Side-chain changes in an antibody Fv against an HMA domain-containing protein

The target was an HMA domain-containing protein from a Nitrospinota bacterium.

Target sequence: MAQTTIHIDGMTCGHCANWVSEALKKLDGVTSVSVSVGEKNALVEHDEEKVTEEMMVSAVEQAGYSVKSFE

Starting Fv, numbered sequentially along each chain: VH: QVQLQQSGPELVRPGASVKMSCKASGYTSTSRQAHWVKQRPGQALEWIGMILLRFGDTTLNQKFRGKATLNVDKSSNTAYMQLSSLTSEDSAVYYCARFLEGIIYWGQGTTLTVSS VL: DIQMTQSPASLSASVGETVTITCRASENIKDHLTWYQQKQGKSPQLLVYNADSLAEGVPSRFSGSGSGTQFSLKINSLQPEDFGGYFCQHIDAGTSTFGGGTKLEVK

Predicted complex (target, then binder):
Amino acid sequence: MAQTTIHIDGMTCGHCANWVSEALKKLDGVTSVSVSVGEKNALVEHDEEKVTEEMMVSAVEQAGYSVKSFE
Amino acid sequence: QVQLQQSGPELVRPGASVKMSCKASGYTSTSRQAHWVKQRPGQALEWIGMILLRFGDTTLNQKFRGKATLNVDKSSNTAYMQLSSLTSEDSAVYYCARFLEGIIYWGQGTTLTVSS
Amino acid sequence: DIQMTQSPASLSASVGETVTITCRASENIKDHLTWYQQKQGKSPQLLVYNADSLAEGVPSRFSGSGSGTQFSLKINSLQPEDFGGYFCQHIDAGTSTFGGGTKLEVK
């Protein structure tokens, strides 16, 4: 299990966390997602063999937001 | 809101293909996905599909598989849709749209007329 | 696939009346429901997003409500400019479905 922090642009409304969290939770191998609008990030716990950074970028972008970076 | 500019109207013959464009600027240029929507006169809106600008990944409504092809030119922030093997059923207004922060922003529409 | 059932398909009302239009989703879509006004020959104009958030510049006589599978758009004290078409849309990560639309006509 790995823990990835995703820095996200465009989280400016109260619904932003829901959109991002739901999109990331749909990925097979994600076990938890914690989104902070104030910190503009998502903390993702996942199976590193099933969930790649590209998959997480695609999920966030399909939710209508932009990935700035990873940590 | 007039930040999505679509290409002009098209009049084409059955069997031909057509390629439409949609350029984002201003606030909408930061969006990472482009959608295409069909509307025949007097009818409901029909979702064609979406393309992600970063990787070019597409998701198409199954009804439009083989009919619509989506592409993007990331450097010009322009999305494209090609419609092939045109019939009179393809005559419609086609909208592009960008989804950004929970909101859909719409282009002005491109009218396609398929006529013998 | 998620289906959106919008009702009524047609509605007649007078200026000053209050009307309600509904959309029902075939499965739980949380608050991922958007309402549009569409005048004939024009692109859709945003009214409400995320089920109940009023878009910038939209008059407060418009309001959205609902979650899960049942959603409503309410227009208080209809004005002449409110007559036209109305649509709901469900959008989720990468996919979308529209309701069948409602024509709001002056009585």

All structures and outcomes described here came from computational prediction, and binding was never measured.

Trial 1. VH R32K, VH L53T and VH E101R together left predicted binding essentially unchanged, and the starting design remained the baseline. In CDR-H1, VH K32 lay against target E61 as the arginine had, while VH position 53 in CDR-H2 made no lasting contact with either side chain. In CDR-H3, VH R101 kept the glutamate's packing against target G10 and Y65 and its backbone hydrogen bond to target G64.

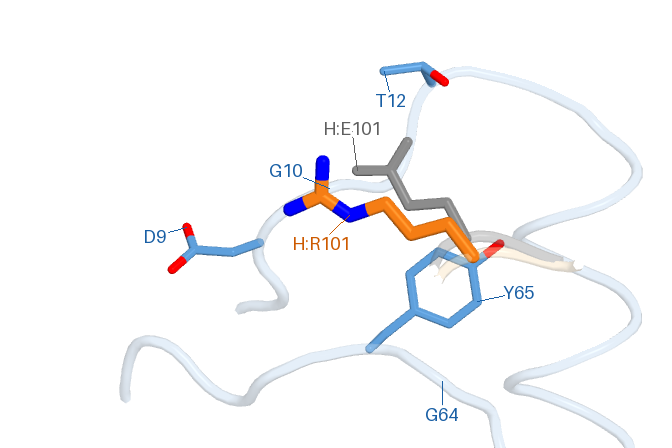
VH E101R is shown with the old side chain in gray, the new one in orange, and target D9, G10, T12, G64 and Y65 in blue. These views use one predicted model apiece and draw its polar contacts as dashes; only those that persist from model to model count as bonds in the text.

Trial 2. With VH E101R alone, predicted binding was again unchanged, and the change was not kept. The contacts with target G10, G64 and Y65 survived the charge reversal, and VL I91 came to rest against target W19. A bond between backbones needs no particular charge, and both side chains have a methylene stem for packing, which probably explained the tolerance.

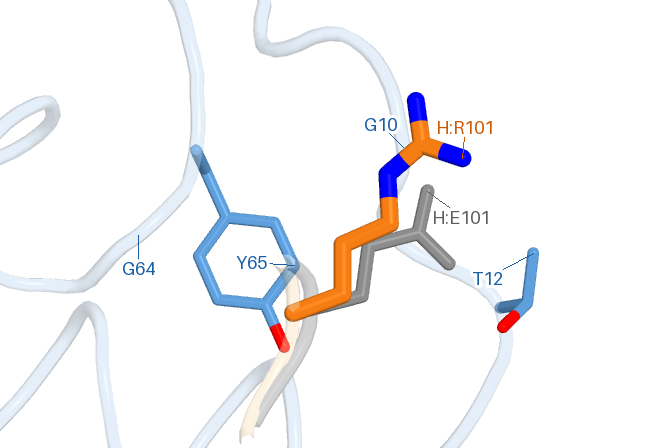
VH E101R is shown beside target G10, T12, G64 and Y65.

Trial 3. VH G56R, in CDR-H2, made no appreciable difference to predicted binding and was set aside. Neither glycine nor arginine engaged the target steadily, although neighboring VH F55 gained a contact with target S58. The long side chain apparently found room outside the interface.

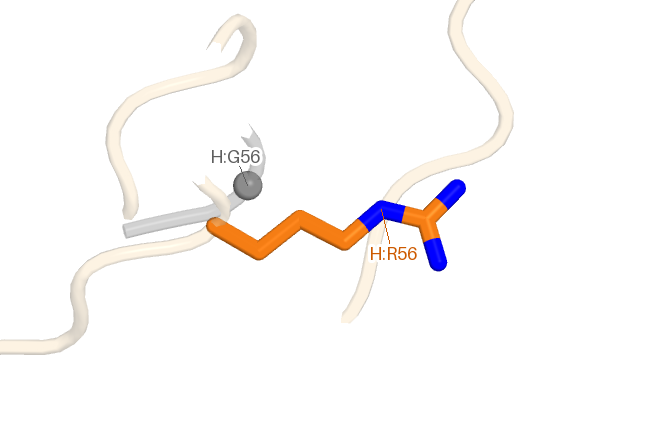
VH G56R is shown with no target residue near enough to draw.

Trial 4. VH R32K alone was predicted to leave binding about the same, so the baseline stood. Lysine took over the packing against target E61. Both residues are long, flexible and positive, and either seemed a suitable neighbor for this acidic helix residue.

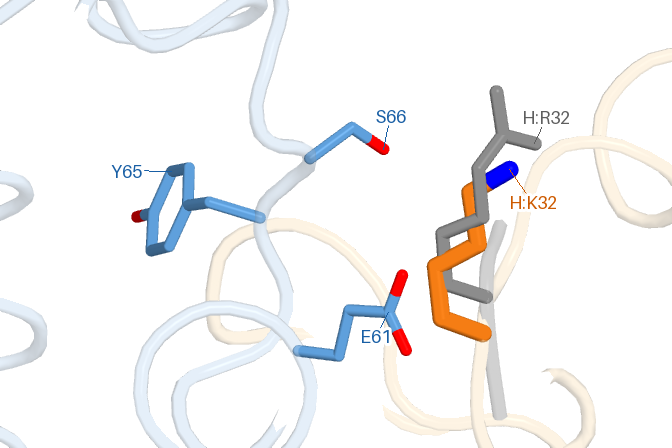
VH R32K is shown with target E61, Y65 and S66.

Trial 5. After VH L53T alone, predicted binding was unchanged, and leucine was retained. The smaller, polar threonine had no more of a hold on the target than leucine, and a hydrogen bond gained between VL N50 and target H15 brought no evident benefit. Each change from trial 1 had thus been neutral by itself.

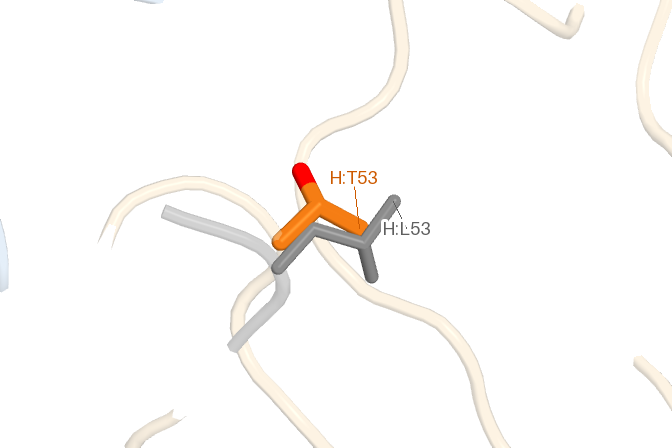
VH L53T is shown without target residues, none being close by.

Trial 6. The combination of VH R32Q, VH L52F and VL N50S was predicted to impair binding and was dropped. In the baseline, VH R32 touched target E61, VH L52 in CDR-H2 lay across target S58, E61 and Q62, and VL N50 in CDR-L2 packed against target H15 and hydrogen-bonded to target W19. The variant could not be placed reliably on the target. A lost charge, a bulky ring against the helix or a serine too short to reach could each have contributed.

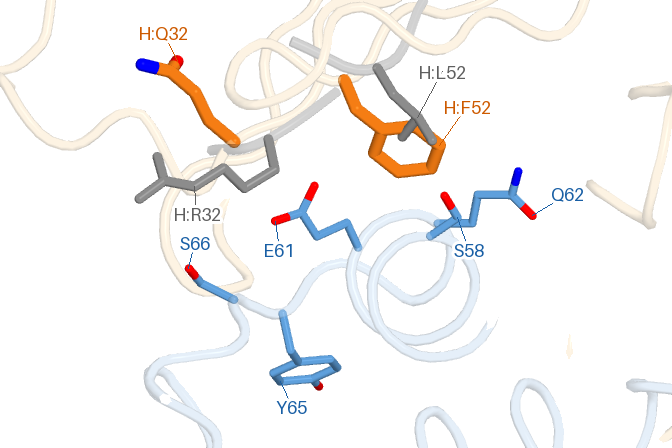
VH L52F and VH R32Q are overlaid on the baseline pose near target S58, E61, Q62, Y65 and S66.

Trial 7. VH Q33N, in CDR-H1, was predicted to improve binding greatly and entered the baseline. Glutamine had hydrogen-bonded to the backbone of target E61 and Q62 and packed against the latter. Asparagine, one methylene shorter, kept only the bond to target E61. VL I91 gained packing against target W19, but that had also happened without benefit in trial 2. The shorter amide may have met the target backbone with less strain, though the contacts alone did not explain so large a gain.

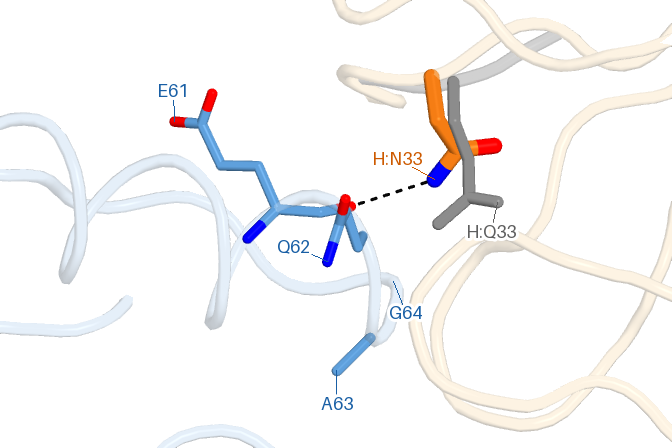
VH Q33N is shown next to target E61, Q62, A63 and G64.

Trial 8. With VH N33L, predicted binding was sharply reduced, and asparagine stayed. No dependable arrangement of the complex emerged. Leucine is close to asparagine in size, but its side chain cannot hydrogen-bond to the backbone of target E61, which suggested that the polar group mattered.

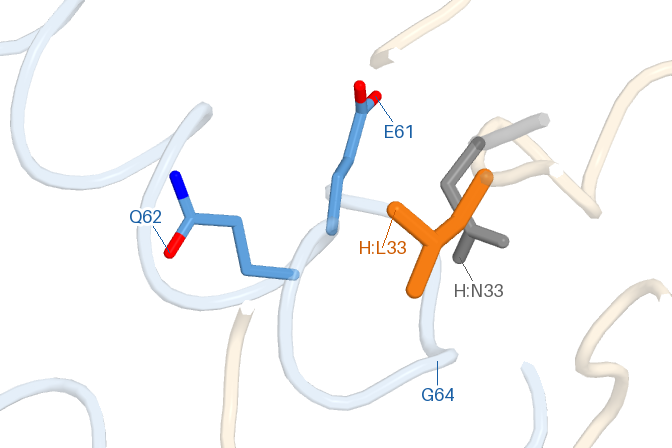
VH N33L is shown with target E61, Q62 and G64.

Trial 9. VH N33Q, VH E101R and VL A93G were together predicted to impair binding severely and were not adopted. VH Q33 again bonded to the backbone of target E61 and Q62, VH R101 preserved the contacts of its position, and VL position 93 in CDR-L3 still only grazed the target. The baseline's hydrogen bond from VH D57 to target S58 disappeared, as did the packing of VL I91 against target W19. The return to glutamine was the likeliest cause, since trial 7 had isolated that difference.

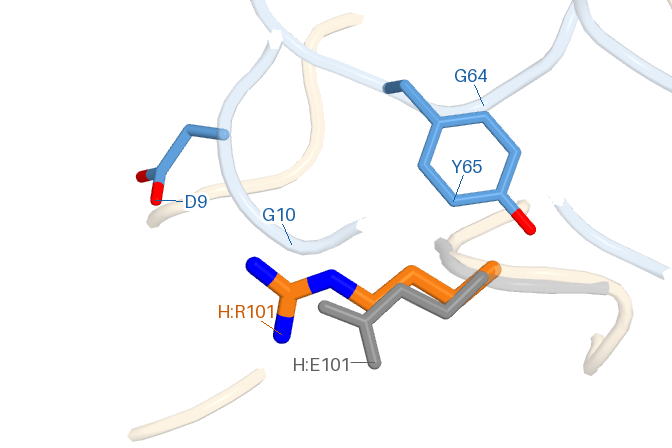
VH E101R is shown near target D9, G10, G64 and Y65.

Trial 10. VH N33R greatly reduced predicted binding and was discarded. The model no longer settled on a clear binding geometry. Arginine can donate hydrogen bonds, but it was probably too long for the space in which asparagine met the backbone of target E61.

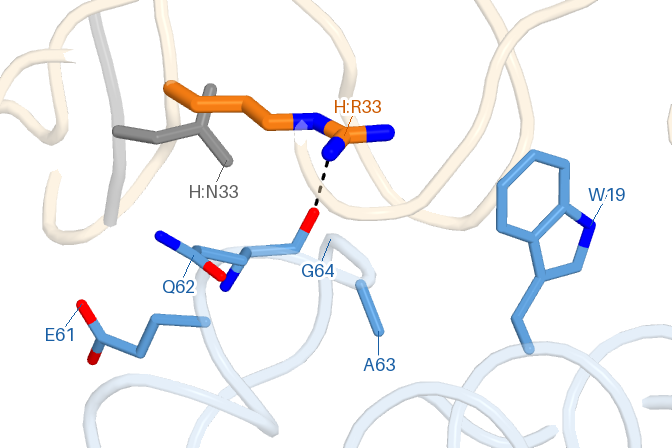
VH N33R is shown among target W19, E61, Q62, A63 and G64.

Trial 11. VH N33H was predicted to impair binding strongly, leaving the baseline as it was. Histidine preserved the hydrogen bond to the backbone of target E61, yet the backbone bond between VH E101 and target G64 was lost. The ring may have satisfied its own partner while disturbing the fit of CDR-H3 nearby. VH position 33 thus appeared to need both hydrogen bonding and compactness.

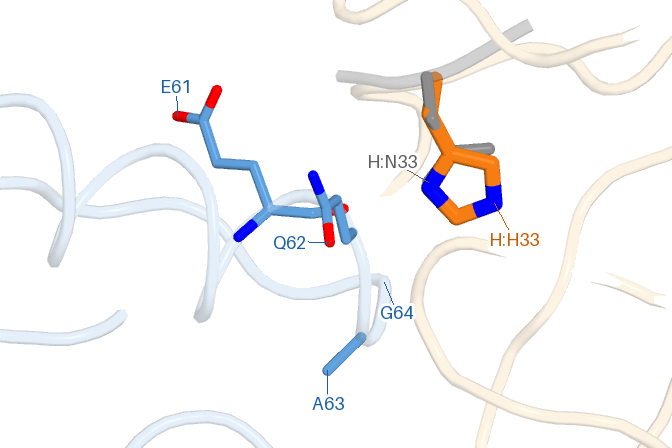
VH N33H is shown alongside target E61, Q62, A63 and G64.

Trial 12. With VH R32Y, predicted binding was reduced, and arginine was retained. In this baseline, VH R32 packed against target E61 and S66 and hydrogen-bonded to the serine, whereas tyrosine held no persistent contact. Given the earlier tolerance of lysine, a flexible, positive side chain seemed to suit this site better than a rigid, neutral ring.

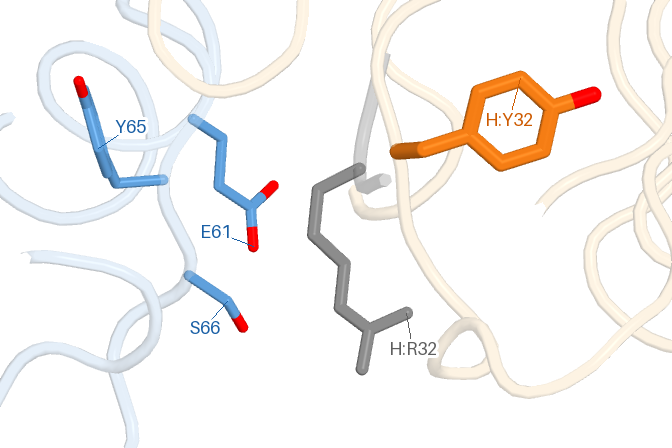
VH R32Y is shown beside target E61, Y65 and S66.

Trial 13. VH D57E, VH E101R and VL A55G were jointly predicted to improve binding, and all three entered the baseline. In CDR-H2, VH E57 hydrogen-bonded to target S58 as the aspartate had. VH R101 maintained the contacts with target G10, G64 and Y65, and VL position 55 in CDR-L2 had no stable contact before or after. Glutamate's longer reach may have eased its hydrogen bond, but the contacts did not explain the gain, and no single change could be credited.

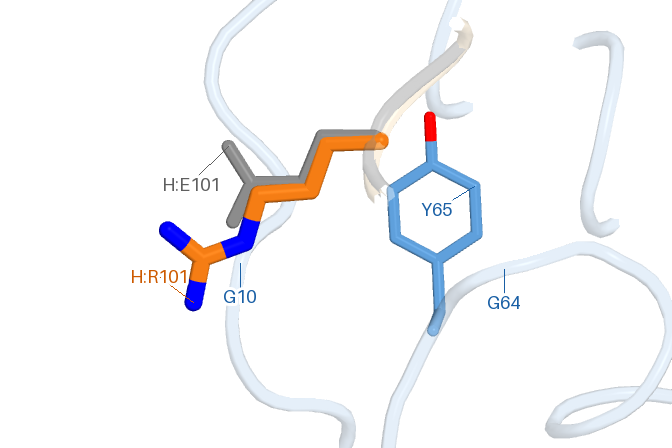
VH E101R is shown with target G10, G64 and Y65.

Trial 14. VH G102I, in CDR-H3, reduced predicted binding and was not carried forward. Glycine had only brushed target W19 and Y65, while isoleucine packed against target H15, C16 and W19. Added contact therefore did not mean a better fit. The branched side chain may have crowded this surface or restricted a loop shape that glycine allowed.

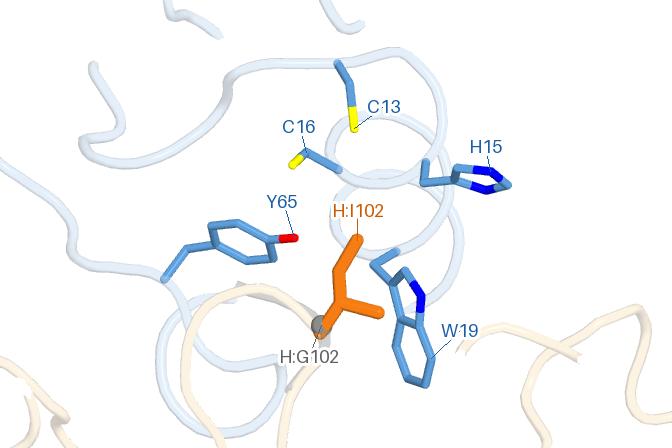
VH G102I is shown near target C13, H15, C16, W19 and Y65.

Trial 15. When VH L52E, VL K30R and VL G94Y were combined, predicted binding was greatly reduced, and the baseline stood. VH E52 gave up most of leucine's packing against target S58 and Q62. VL R30 in CDR-L1 preserved the salt bridge to target E22, and VL Y94 in CDR-L3 reached target A23 and K26, bonding to the former's backbone, where glycine had merely skimmed target Q62. Elsewhere, VH R54 lost its bond to the backbone of target V67, and VH F99 lost contact with target G64. Replacing a hydrophobic contact with a carboxylate near target E61 was a plausible cause, but it was not tested separately.

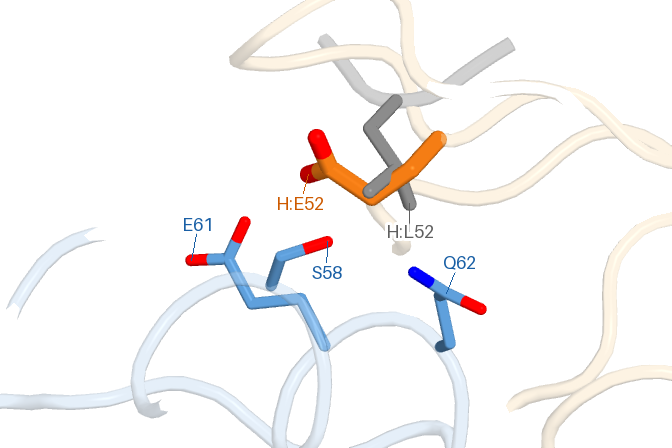
VH L52E is shown with target S58, E61 and Q62.

Trial 16. VH L52I, VH L100A and VL G94T were predicted to impair binding heavily, and none was kept. VH L52 had rested on target S58 and Q62, while VH L100 in CDR-H3 and VL G94 had made only glancing contacts. The variant's position on the target was too uncertain to interpret. Branching close to the backbone, or loss of support within CDR-H3, might have altered the loops.

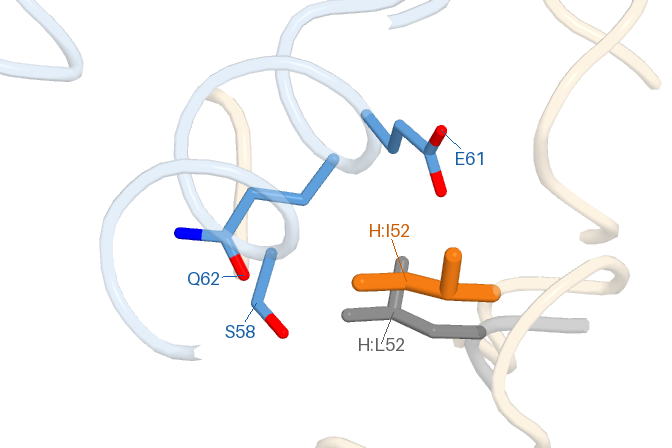
VH L52I is overlaid on the baseline pose beside target S58, E61 and Q62.

Trial 17. With VH N33D, VH L52V and VL H32N, predicted binding was far lower, and the set was rejected. No trustworthy model of the complex resulted. Aspartate lacked the amide donor for the backbone of target E61, valine had less reach toward target S58 and Q62, and asparagine removed the CDR-L1 ring that had lain against target W19 and E22. Any of these losses could have mattered.

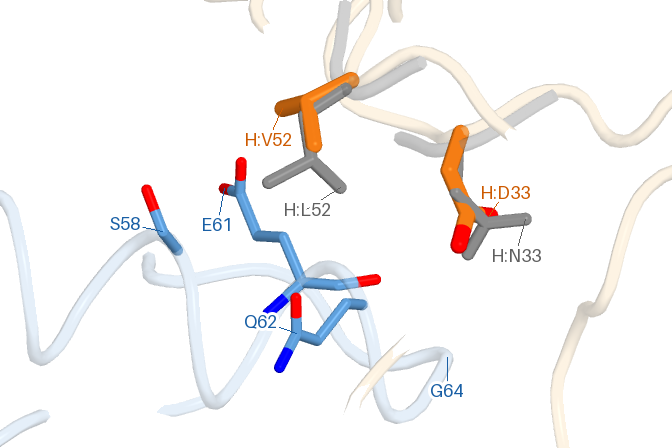
VH N33D and VH L52V are overlaid on the baseline pose with target S58, E61, Q62 and G64.

Trial 18. VL I91E, in CDR-L3, was predicted to impair binding severely, so isoleucine remained. In this baseline it made only light contact with target W19, and glutamate was similarly peripheral to target W19 and Q62. Nevertheless, VH F99 lost its packing against target G64, and VL H32 its packing against target E22. A charge without a partner in a largely nonpolar setting probably unsettled the surrounding interface.

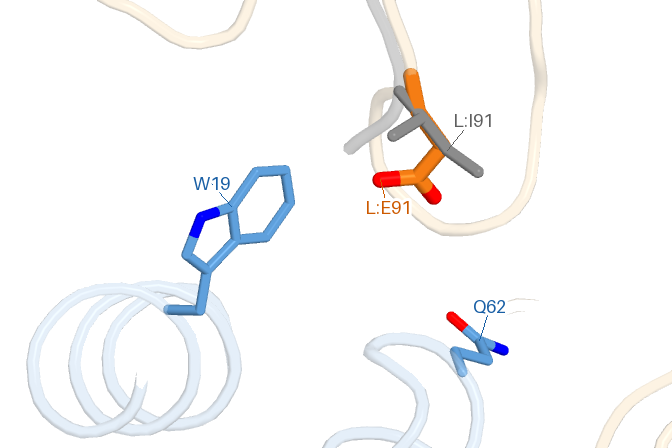
VL I91E is shown next to target W19 and Q62.

The best design was that of trial 13, which carried VH Q33N, VH D57E, VH E101R and VL A55G. Its complex was modelled with confidence, and its predicted binding was greatly improved over the start.

Final Fv: VH: QVQLQQSGPELVRPGASVKMSCKASGYTSTSRNAHWVKQRPGQALEWIGMILLRFGETTLNQKFRGKATLNVDKSSNTAYMQLSSLTSEDSAVYYCARFLRGIIYWGQGTTLTVSS VL: DIQMTQSPASLSASVGETVTITCRASENIKDHLTWYQQKQGKSPQLLVYNADSLGEGVPSRFSGSGSGTQFSLKINSLQPEDFGGYFCQHIDAGTSTFGGGTKLEVK

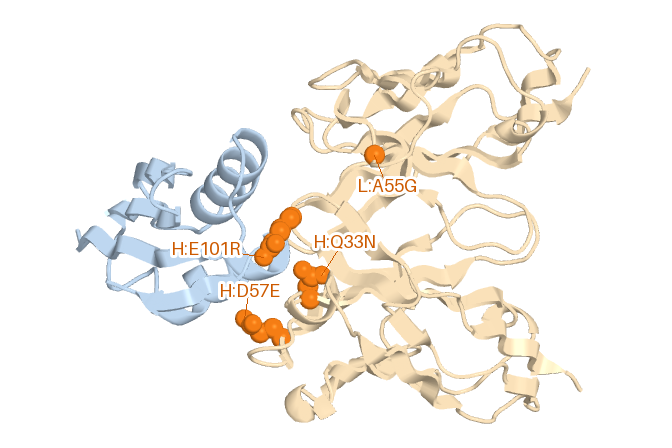
The whole final complex is shown with the target in pale blue, the Fv in pale orange and the side chains that differ from the start as orange spheres.

Against this target, the predictions most clearly favored a short amide at VH position 33, bonded to the backbone of target E61. Around it, they favored arginine or lysine at VH position 32 and, on evidence from combined changes only, leucine at VH position 52 against target S58 and Q62. VH R54 formed a salt bridge with target E61, VH F55 covered target E54 and V57, and VH E57 bonded to target S58. VH position 101 held target G64 through its backbone and accepted either charge.

On the other target helix, W19 was met by the rings of VH F99 and VL H32 and by a hydrogen bond with VL N50. VL D31 bonded to target H15, while VL K30 and VL D92 supplied opposite charges for target E22 and K26. These roles rested mainly on the modelled structure, since none of these positions was changed alone. The predictions disfavored longer, bulkier or nonpolar residues at VH position 33, tyrosine at VH position 32, isoleucine in place of VH G102 and an acid at VL position 91. Overall, they rewarded a close fit to the target backbone more than added contact.